The target is a GrlR family regulatory protein from Sneathiella.

Target sequence: MNGLYKAQFQTPFGSGSAVFVLRDGHLRGGNGALYYVGNYRLDGETFSATLKTDRHTHDLTTASVFGMDKLNVTLEGVVNGNTITFDGVANEVPDMQVQGMLERLCD

Starting nanobody, numbered sequentially rather than by an antibody scheme: QVQLQESGGGLVAAGGSLRLSCAASGNNFRIFATGWYRQAPGKERELVASILRSGYSFYADSVKGRFTISRDNAKNTVYLAMASLKPEDTAVYYCAAKELGKSLPSLRSAAAYQYWGQGTQVTVSS

Structure prediction before any mutation:
Amino acid sequence: MNGLYKAQFQTPFGSGSAVFVLRDGHLRGGNGALYYVGNYRLDGETFSATLKTDRHTHDLTTASVFGMDKLNVTLEGVVNGNTITFDGVANEVPDMQVQGMLERLCD
Amino acid sequence: QVQLQESGGGLVAAGGSLRLSCAASGNNFRIFATGWYRQAPGKERELVASILRSGYSFYADSVKGRFTISRDNAKNTVYLAMASLKPEDTAVYYCAAKELGKSLPSLRSAAAYQYWGQGTQVTVSS
Repeated sequence: MNGLYKAQFQTPFGSGSAVFVLRDGHLRGGNGALYYVGNYRLDGETFSATLKTDRHTHDLTTASVFGMDKLNVTLEGVVNGNTITFDGVANEVPDMQVQGMLERLCD
Repeated sequence: QVQLQESGGGLVAAGGSLRLSCAASGNNFRIFATGWYRQAPGKERELVASILRSGYSFYADSVKGRFTISRDNAKNTVYLAMASLKPEDTAVYYCAAKELGKSLPSLRSAAAYQYWGQGTQVTVSS
């Protein structure tokens, strides 16, 4: 599952996208304002991950879909071919879910 | 489908402890979150605690520091360890499970959960 992925994700307050590199249990990614660093595990068709978010660029036009820049996020998902669909929560806003997908772009 | 069976309820003196269990059977590999809810007479059902398959967990403020949610993936069972019990903890306790990819509402909302157990009574005497 090593590769470059497109992420599309949503919460009740908005949607977002990012690009991620998944490699050897490490997950790193970002978009125009935020970056994401963490770890993932695959167990059969089951995907799990933990990651931290933070802002790298103070662009007032790009907001986190959680409404906060610095977060610890837990994801759970299912692998289906080149796609991983997932649900998640941020520890800091544990009652708000995120849902989304990762789609493999290339190695 | 998923079936949930609660156990471990009963009568206990204030200050005492209980451990509730929620055993899941059926097609449970797609469960994202399992939670405990409680409902006292005349009140709305409220969140007690929830745990994700990964082990991440969170609690209602009223039970934080007294209750611990945990899971045993080998047994497909989620536990609620309840300590320092108070009379206001008296309620029917329900286990609930949320399937991956289903509704997006808050995990604190009962509407987020698709599967429910029958409930187990916990009574804390003064």

All structures and binding outcomes here are computer predictions, not measurements.

## Variant 1: L100->N

Q: The starting nanobody, our first incumbent, has no reliable placement on the target. What happens when its CDR3 leucine becomes a polar asparagine, L100->N?

A: Predicted affinity decreases. The variant cannot be placed reliably either, so no contact explains the drop.

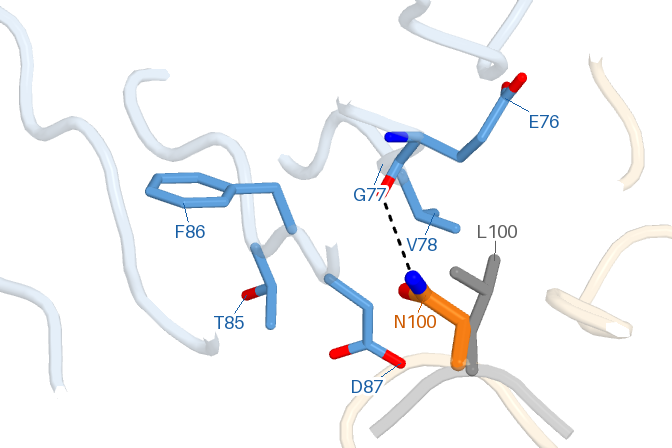
L100->N near target V78, T85, F86 and D87, with the old side chain gray, the new one orange and target residues blue. Each close-up shows one of several predicted models, with close polar atoms joined by dashes; the discussion ignores those that don't recur across predictions.

## Variant 2: F32->L

Q: Binder F32, in CDR1, has no established partners. What does replacing its ring with a branched chain, F32->L, do?

A: The variant ranks lower. Its position on the target stays uncertain, leaving the cause open.

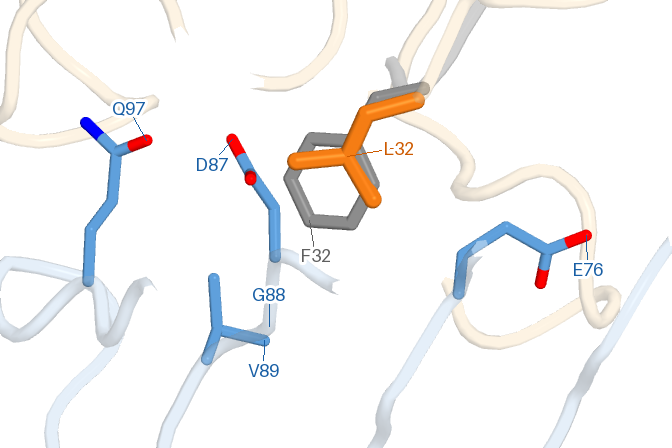
F32->L with target E76, D87 and V89.

## Variant 3: L104->N

Q: Binder L104 is another CDR3 leucine whose contacts are unresolved. How does L104->N fare?

A: The modelled interaction gets weaker, still without a settled pose. Losing hydrophobic surface may matter, but that is a guess.

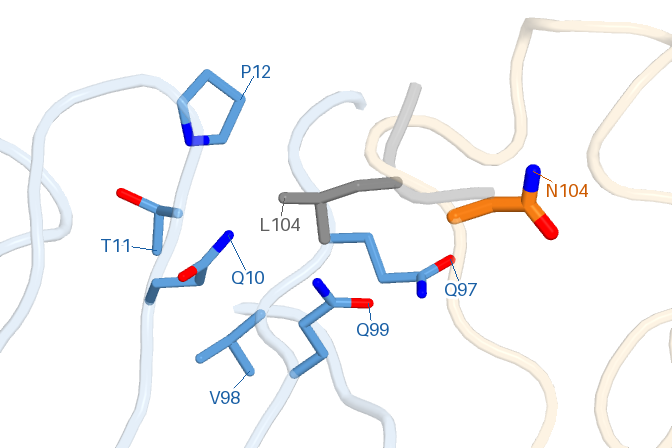
L104->N with target Q10, T11 and Q97 to Q99.

## Variant 4: F32->N

Q: What if the CDR1 ring, still without known partners, gives way to a small amide, F32->N?

A: Predicted affinity is about unchanged and the pose remains undefined. The starting design stays the incumbent.

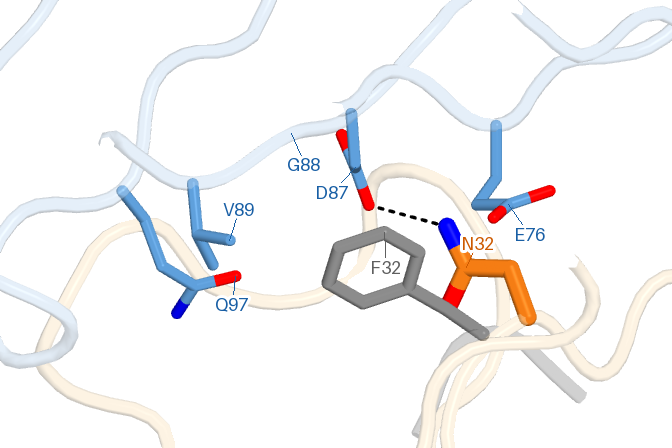
F32->N with target E76, D87 and V89.

## Variant 5: F58->L

Q: No contacts can be assigned to binder F58, in CDR2. What follows from F58->L?

A: This variant ranks lower. With neither design dependably docked, the structures offer no explanation.

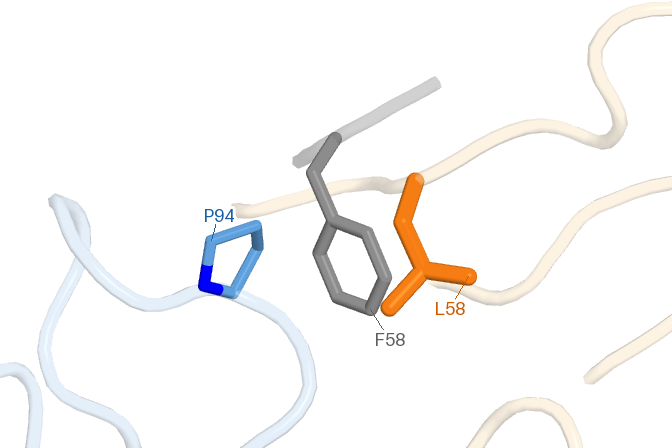
F58->L with target P94.

## Variant 6: K98->N

Q: K98->N removes a positive charge from the binder's CDR3, where the lysine's partners are unknown. What is the effect?

A: Predicted affinity decreases. The charge could be useful against this acidic target, though the uncertain pose cannot confirm it.

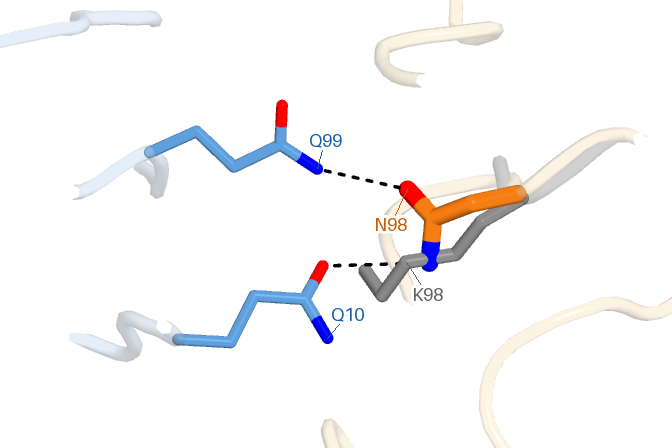
K98->N with target Q10 and Q99, the old binder laid onto the new pose.

## Variant 7: Y56->P

Q: Binder Y56, in CDR2, also lacks defined contacts. How does Y56->P compare?

A: The modelled interaction weakens, and no clear pose emerges. Proline both removes the aromatic ring and restricts the backbone, and either could be responsible.

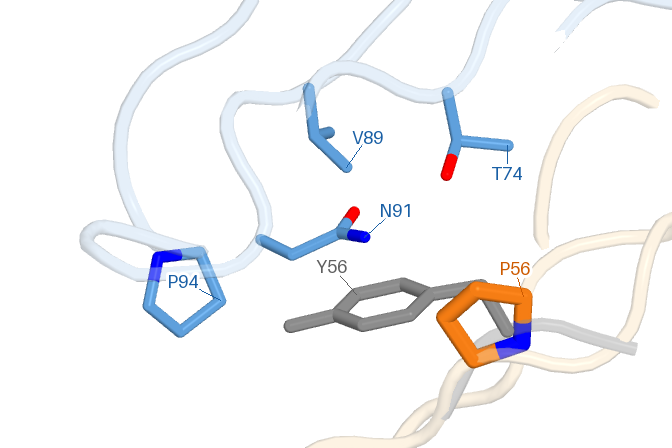
Y56->P with target T74, V89, N91 and P94.

## Variant 8: F32->V

Q: What happens when the still unplaced CDR1 phenylalanine becomes a valine, F32->V?

A: Predicted affinity increases greatly, and this variant becomes the incumbent. The nanobody now docks in a defined way, with V32 resting against target E76 and D87. Since leucine and asparagine brought no gain, the likely advantage is valine's short, beta-branched shape, which may fit where longer side chains cannot.

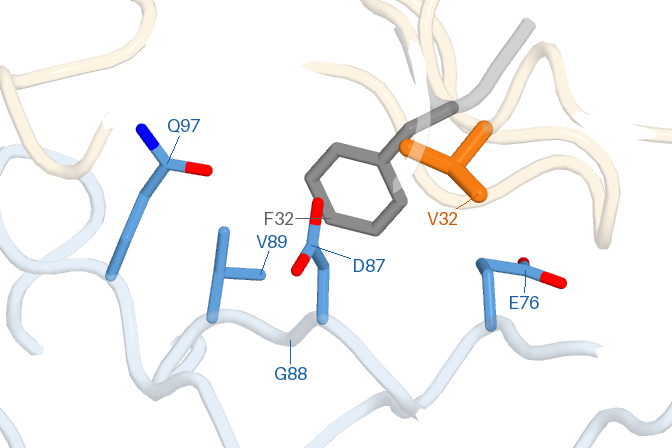
F32->V with target E76, D87 and V89.

## Variant 9: S103->W

Q: In the binder's CDR3, S103 hydrogen-bonds through its backbone to target Q99. What does S103->W do?

A: The variant ranks far lower, and the defined pose disappears. Tryptophan's bulk probably disturbs the way this loop lies against the target.

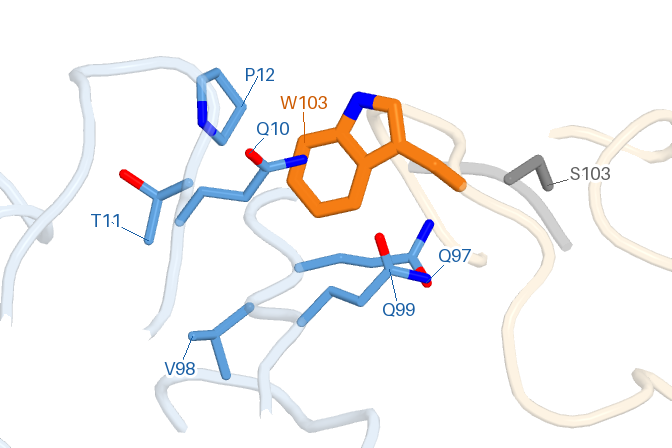
S103->W with target Q10, P12 and Q97 to Q99.

## Variant 10: F29->L

Q: Binder F29, in CDR1, leans on target V78. What is the result of F29->L?

A: The modelled interaction gets stronger, and the new incumbent carries F29->L/F32->V. L29 keeps the contact with target V78 and also reaches E45. An aliphatic chain may settle between these residues more easily than a rigid ring.

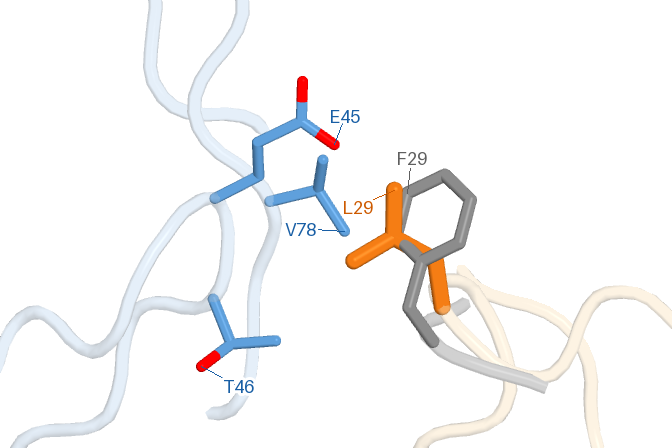
F29->L with target E45, T46 and V78.

## Variant 11: S106->A

Q: Binder S106, in CDR3, touches target D95 and hydrogen-bonds to its side chain and backbone. What happens with S106->A?

A: Predicted affinity holds about level, so the incumbent stays. A106 still touches D95, without the hydrogen bonds. Elsewhere, binder K98 and the S103 backbone gain bonds to target Q97, while binder L100 leaves target G77 and the K102 backbone releases target Q99. The serine's bonds seem either dispensable or offset by this rearrangement.

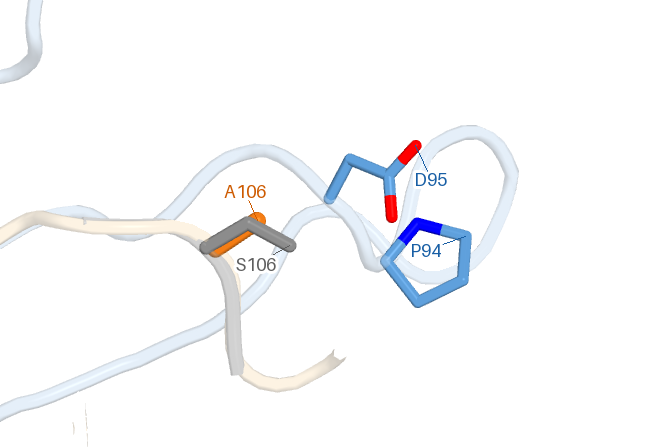
S106->A with target P94 and D95.

## Variant 12: L29->I

Q: Binder L29 lies against target E45 and V78. How does its isomer compare, in L29->I?

A: The two rank about equally, and leucine is retained. I29 keeps target E45 and trades V78 for T46, suggesting that either aliphatic shape suits this spot.

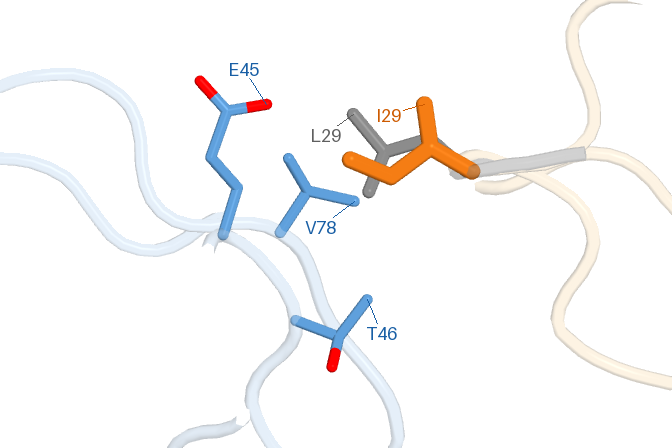
L29->I with target E45, T46 and V78.

## Variant 13: Y56->I

Q: Binder Y56 now lies on target V89 and N91 and hydrogen-bonds to the N91 backbone. What comes of Y56->I?

A: Predicted affinity decreases. I56 meets target T74 instead. Binder L52 shifts from target T74 and E76 to V89, and binder R53 loses its bond to the target F47 backbone. Hydrophobicity alone apparently cannot replace the ring's reach.

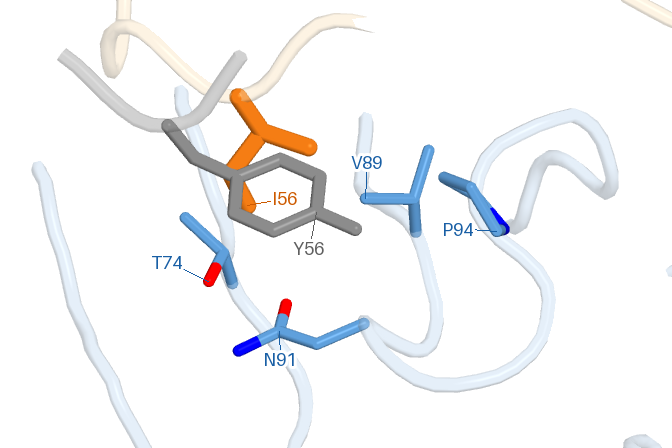
Y56->I with target T74, V89 and N91.

## Variant 14: Y56->S

Q: Y56->S keeps a hydroxyl but removes the binder ring that covers target V89 and N91. How does it rank?

A: It ranks lower. S56 only grazes target T74, and is probably too short to reach the tyrosine's partners. In CDR3, K98 gains a bond to target Q97 while the K102 backbone loses its bond to target Q99.

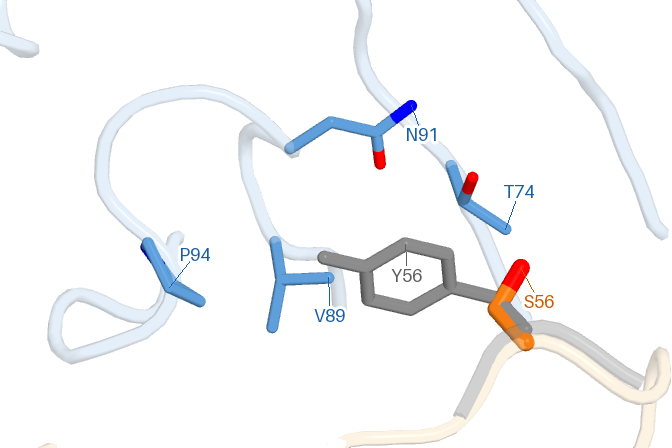
Y56->S with target T74, V89 and N91.

## Variant 15: G101->H

Q: Binder G101, in CDR3, makes a backbone hydrogen bond to target D87. What does adding a side chain, G101->H, do?

A: Predicted affinity increases, making F29->L/F32->V/G101->H the incumbent. H101 preserves the D87 bond, nestles against target T85, Q99 and G100, and hydrogen-bonds to the backbones of target F86 and G100. Binder K98 also gains a bond to target Q97.

In exchange, binder L100 leaves target G77, and the K102 and S103 backbones release target Q99. The polar ring likely more than repays these losses by filling empty space and pairing with exposed backbone groups.

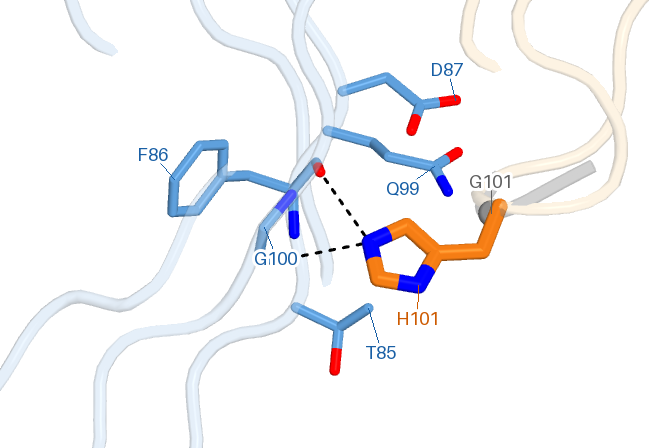
G101->H with target T85, F86, D87, Q99 and G100.

## Variant 16: Y56->F

Q: In this incumbent, binder Y56 rests on target V89 and N91 without the earlier hydrogen bond. What happens on removing its hydroxyl, Y56->F?

A: The modelled interaction is about as strong as before, and tyrosine stays. F56 keeps both partners and also touches target P94. The ring, rather than the hydroxyl, appears to do the work.

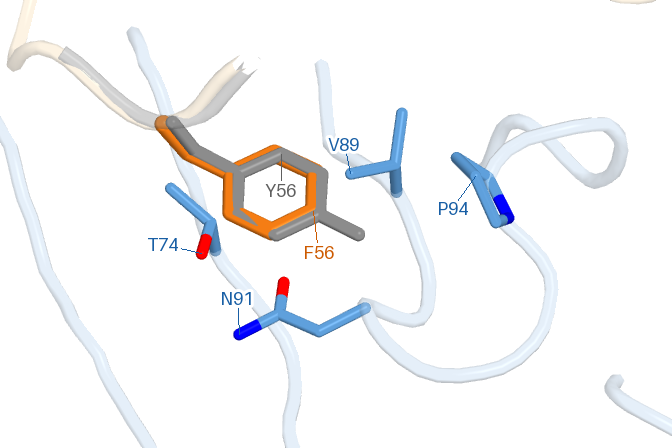
Y56->F with target V89, N91 and P94.

## Variant 17: Y56->S

Q: With H101 present and Y56 still on target V89 and N91, how does the binder respond to Y56->S?

A: Predicted affinity decreases again. S56 makes no lasting contact with the target, reinforcing the inference that this position needs an aromatic ring.

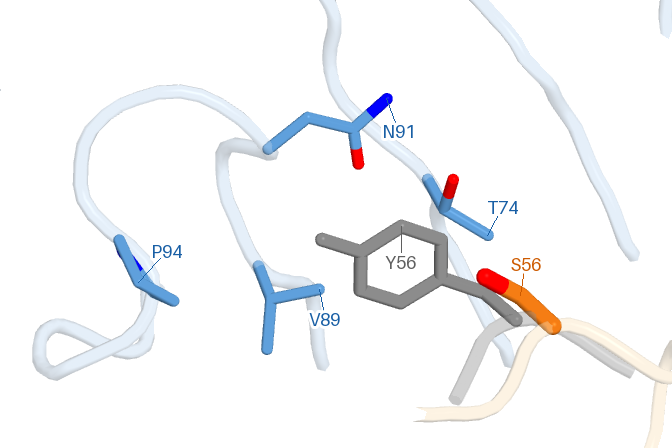
Y56->S with target T74, V89 and N91.

## Variant 18: S54->Y

Q: Binder S54, in CDR2, hydrogen-bonds to target E76 through both its backbone and its side chain. What is the effect of S54->Y?

A: The modelled interaction gets much weaker. Y54 reaches target R41 and S48 and keeps the backbone bond, but the side-chain bond to E76 is gone. Binder R53 also loses its bond to the target F47 backbone. Tyrosine is probably too long to put its hydroxyl where serine's sat, and may displace its neighbour.

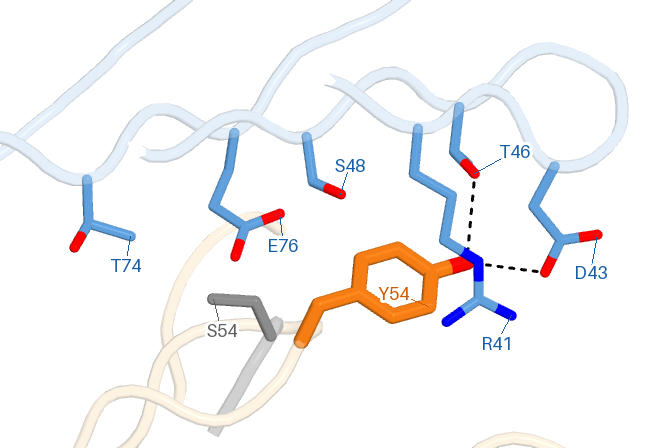
S54->Y with target R41, S48 and E76.

## Variant 19: H101->N

Q: Binder H101 touches target T85, Q99 and G100 and hydrogen-bonds to F86, D87 and G100. How does H101->N compare?

A: It ranks far lower, and histidine stays. N101 retains the links to target T85, F86, D87 and Q99 and adds a side-chain bond to D87, but loses G100 entirely. Spanning the gap from F86 to G100 may require the larger ring, though contacts alone hardly account for so large a drop.

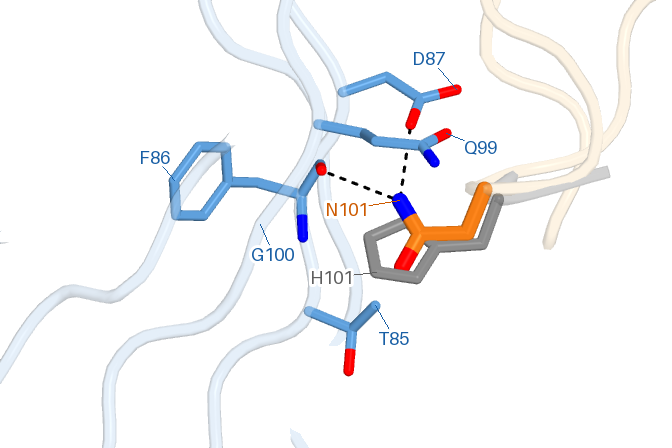
H101->N with target T85, F86, D87, Q99 and G100.

## The final design

The best design overall carries F29->L/F32->V/G101->H. It ranks far higher than the start, and its interface is predicted with confidence.

Final sequence: QVQLQESGGGLVAAGGSLRLSCAASGNNLRIVATGWYRQAPGKERELVASILRSGYSFYADSVKGRFTISRDNAKNTVYLAMASLKPEDTAVYYCAAKELHKSLPSLRSAAAYQYWGQGTQVTVSS

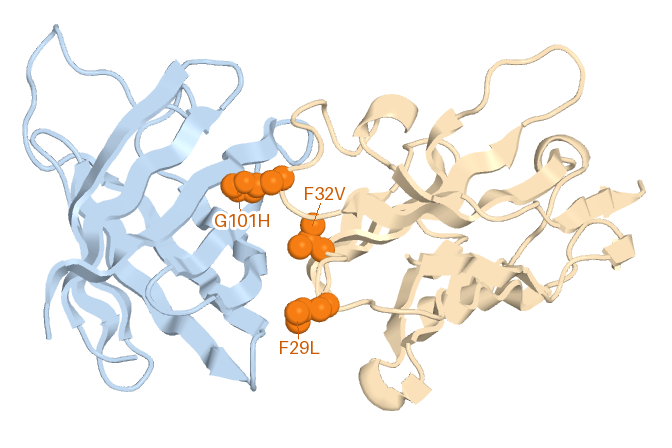
The whole final complex, with the target pale blue, the binder pale orange and the side chains that differ from the start as orange spheres.

## What this target wants

The predictions favor a binder that covers the target's strands around E76, D87 and Q97 to Q99. In CDR1, they favor a compact valine at 32 against target E76 and D87, and leucine or isoleucine at 29 beside target E45.

In CDR2, they favor a small hydrogen-bonding serine at 54 for target E76, and an aromatic ring at 56 over target V89 and N91. Binder L52 also touches target E76, and R53 forms a salt bridge with it, though neither was varied.

In CDR3, they favor histidine at 101, linking the backbones of target F86 and G100. Binder K98 forms a salt bridge with target D87, L100 covers target V78 and T85 to D87, and L104 lies across target Q10, T11 and Q97 to Q99. Asparagine at any of these three lowers predicted affinity, though it was tried only before a pose was established. Binder P105 and L107 at target Q97, and R108 paired with target D95, complete the interface but are untested.

The predictions argue against large aromatics at binder positions 54 and 103, phenylalanine, leucine or asparagine in place of V32, losing the ring at 56, and asparagine at 101. They are largely indifferent to the hydroxyls of binder Y56 and S106.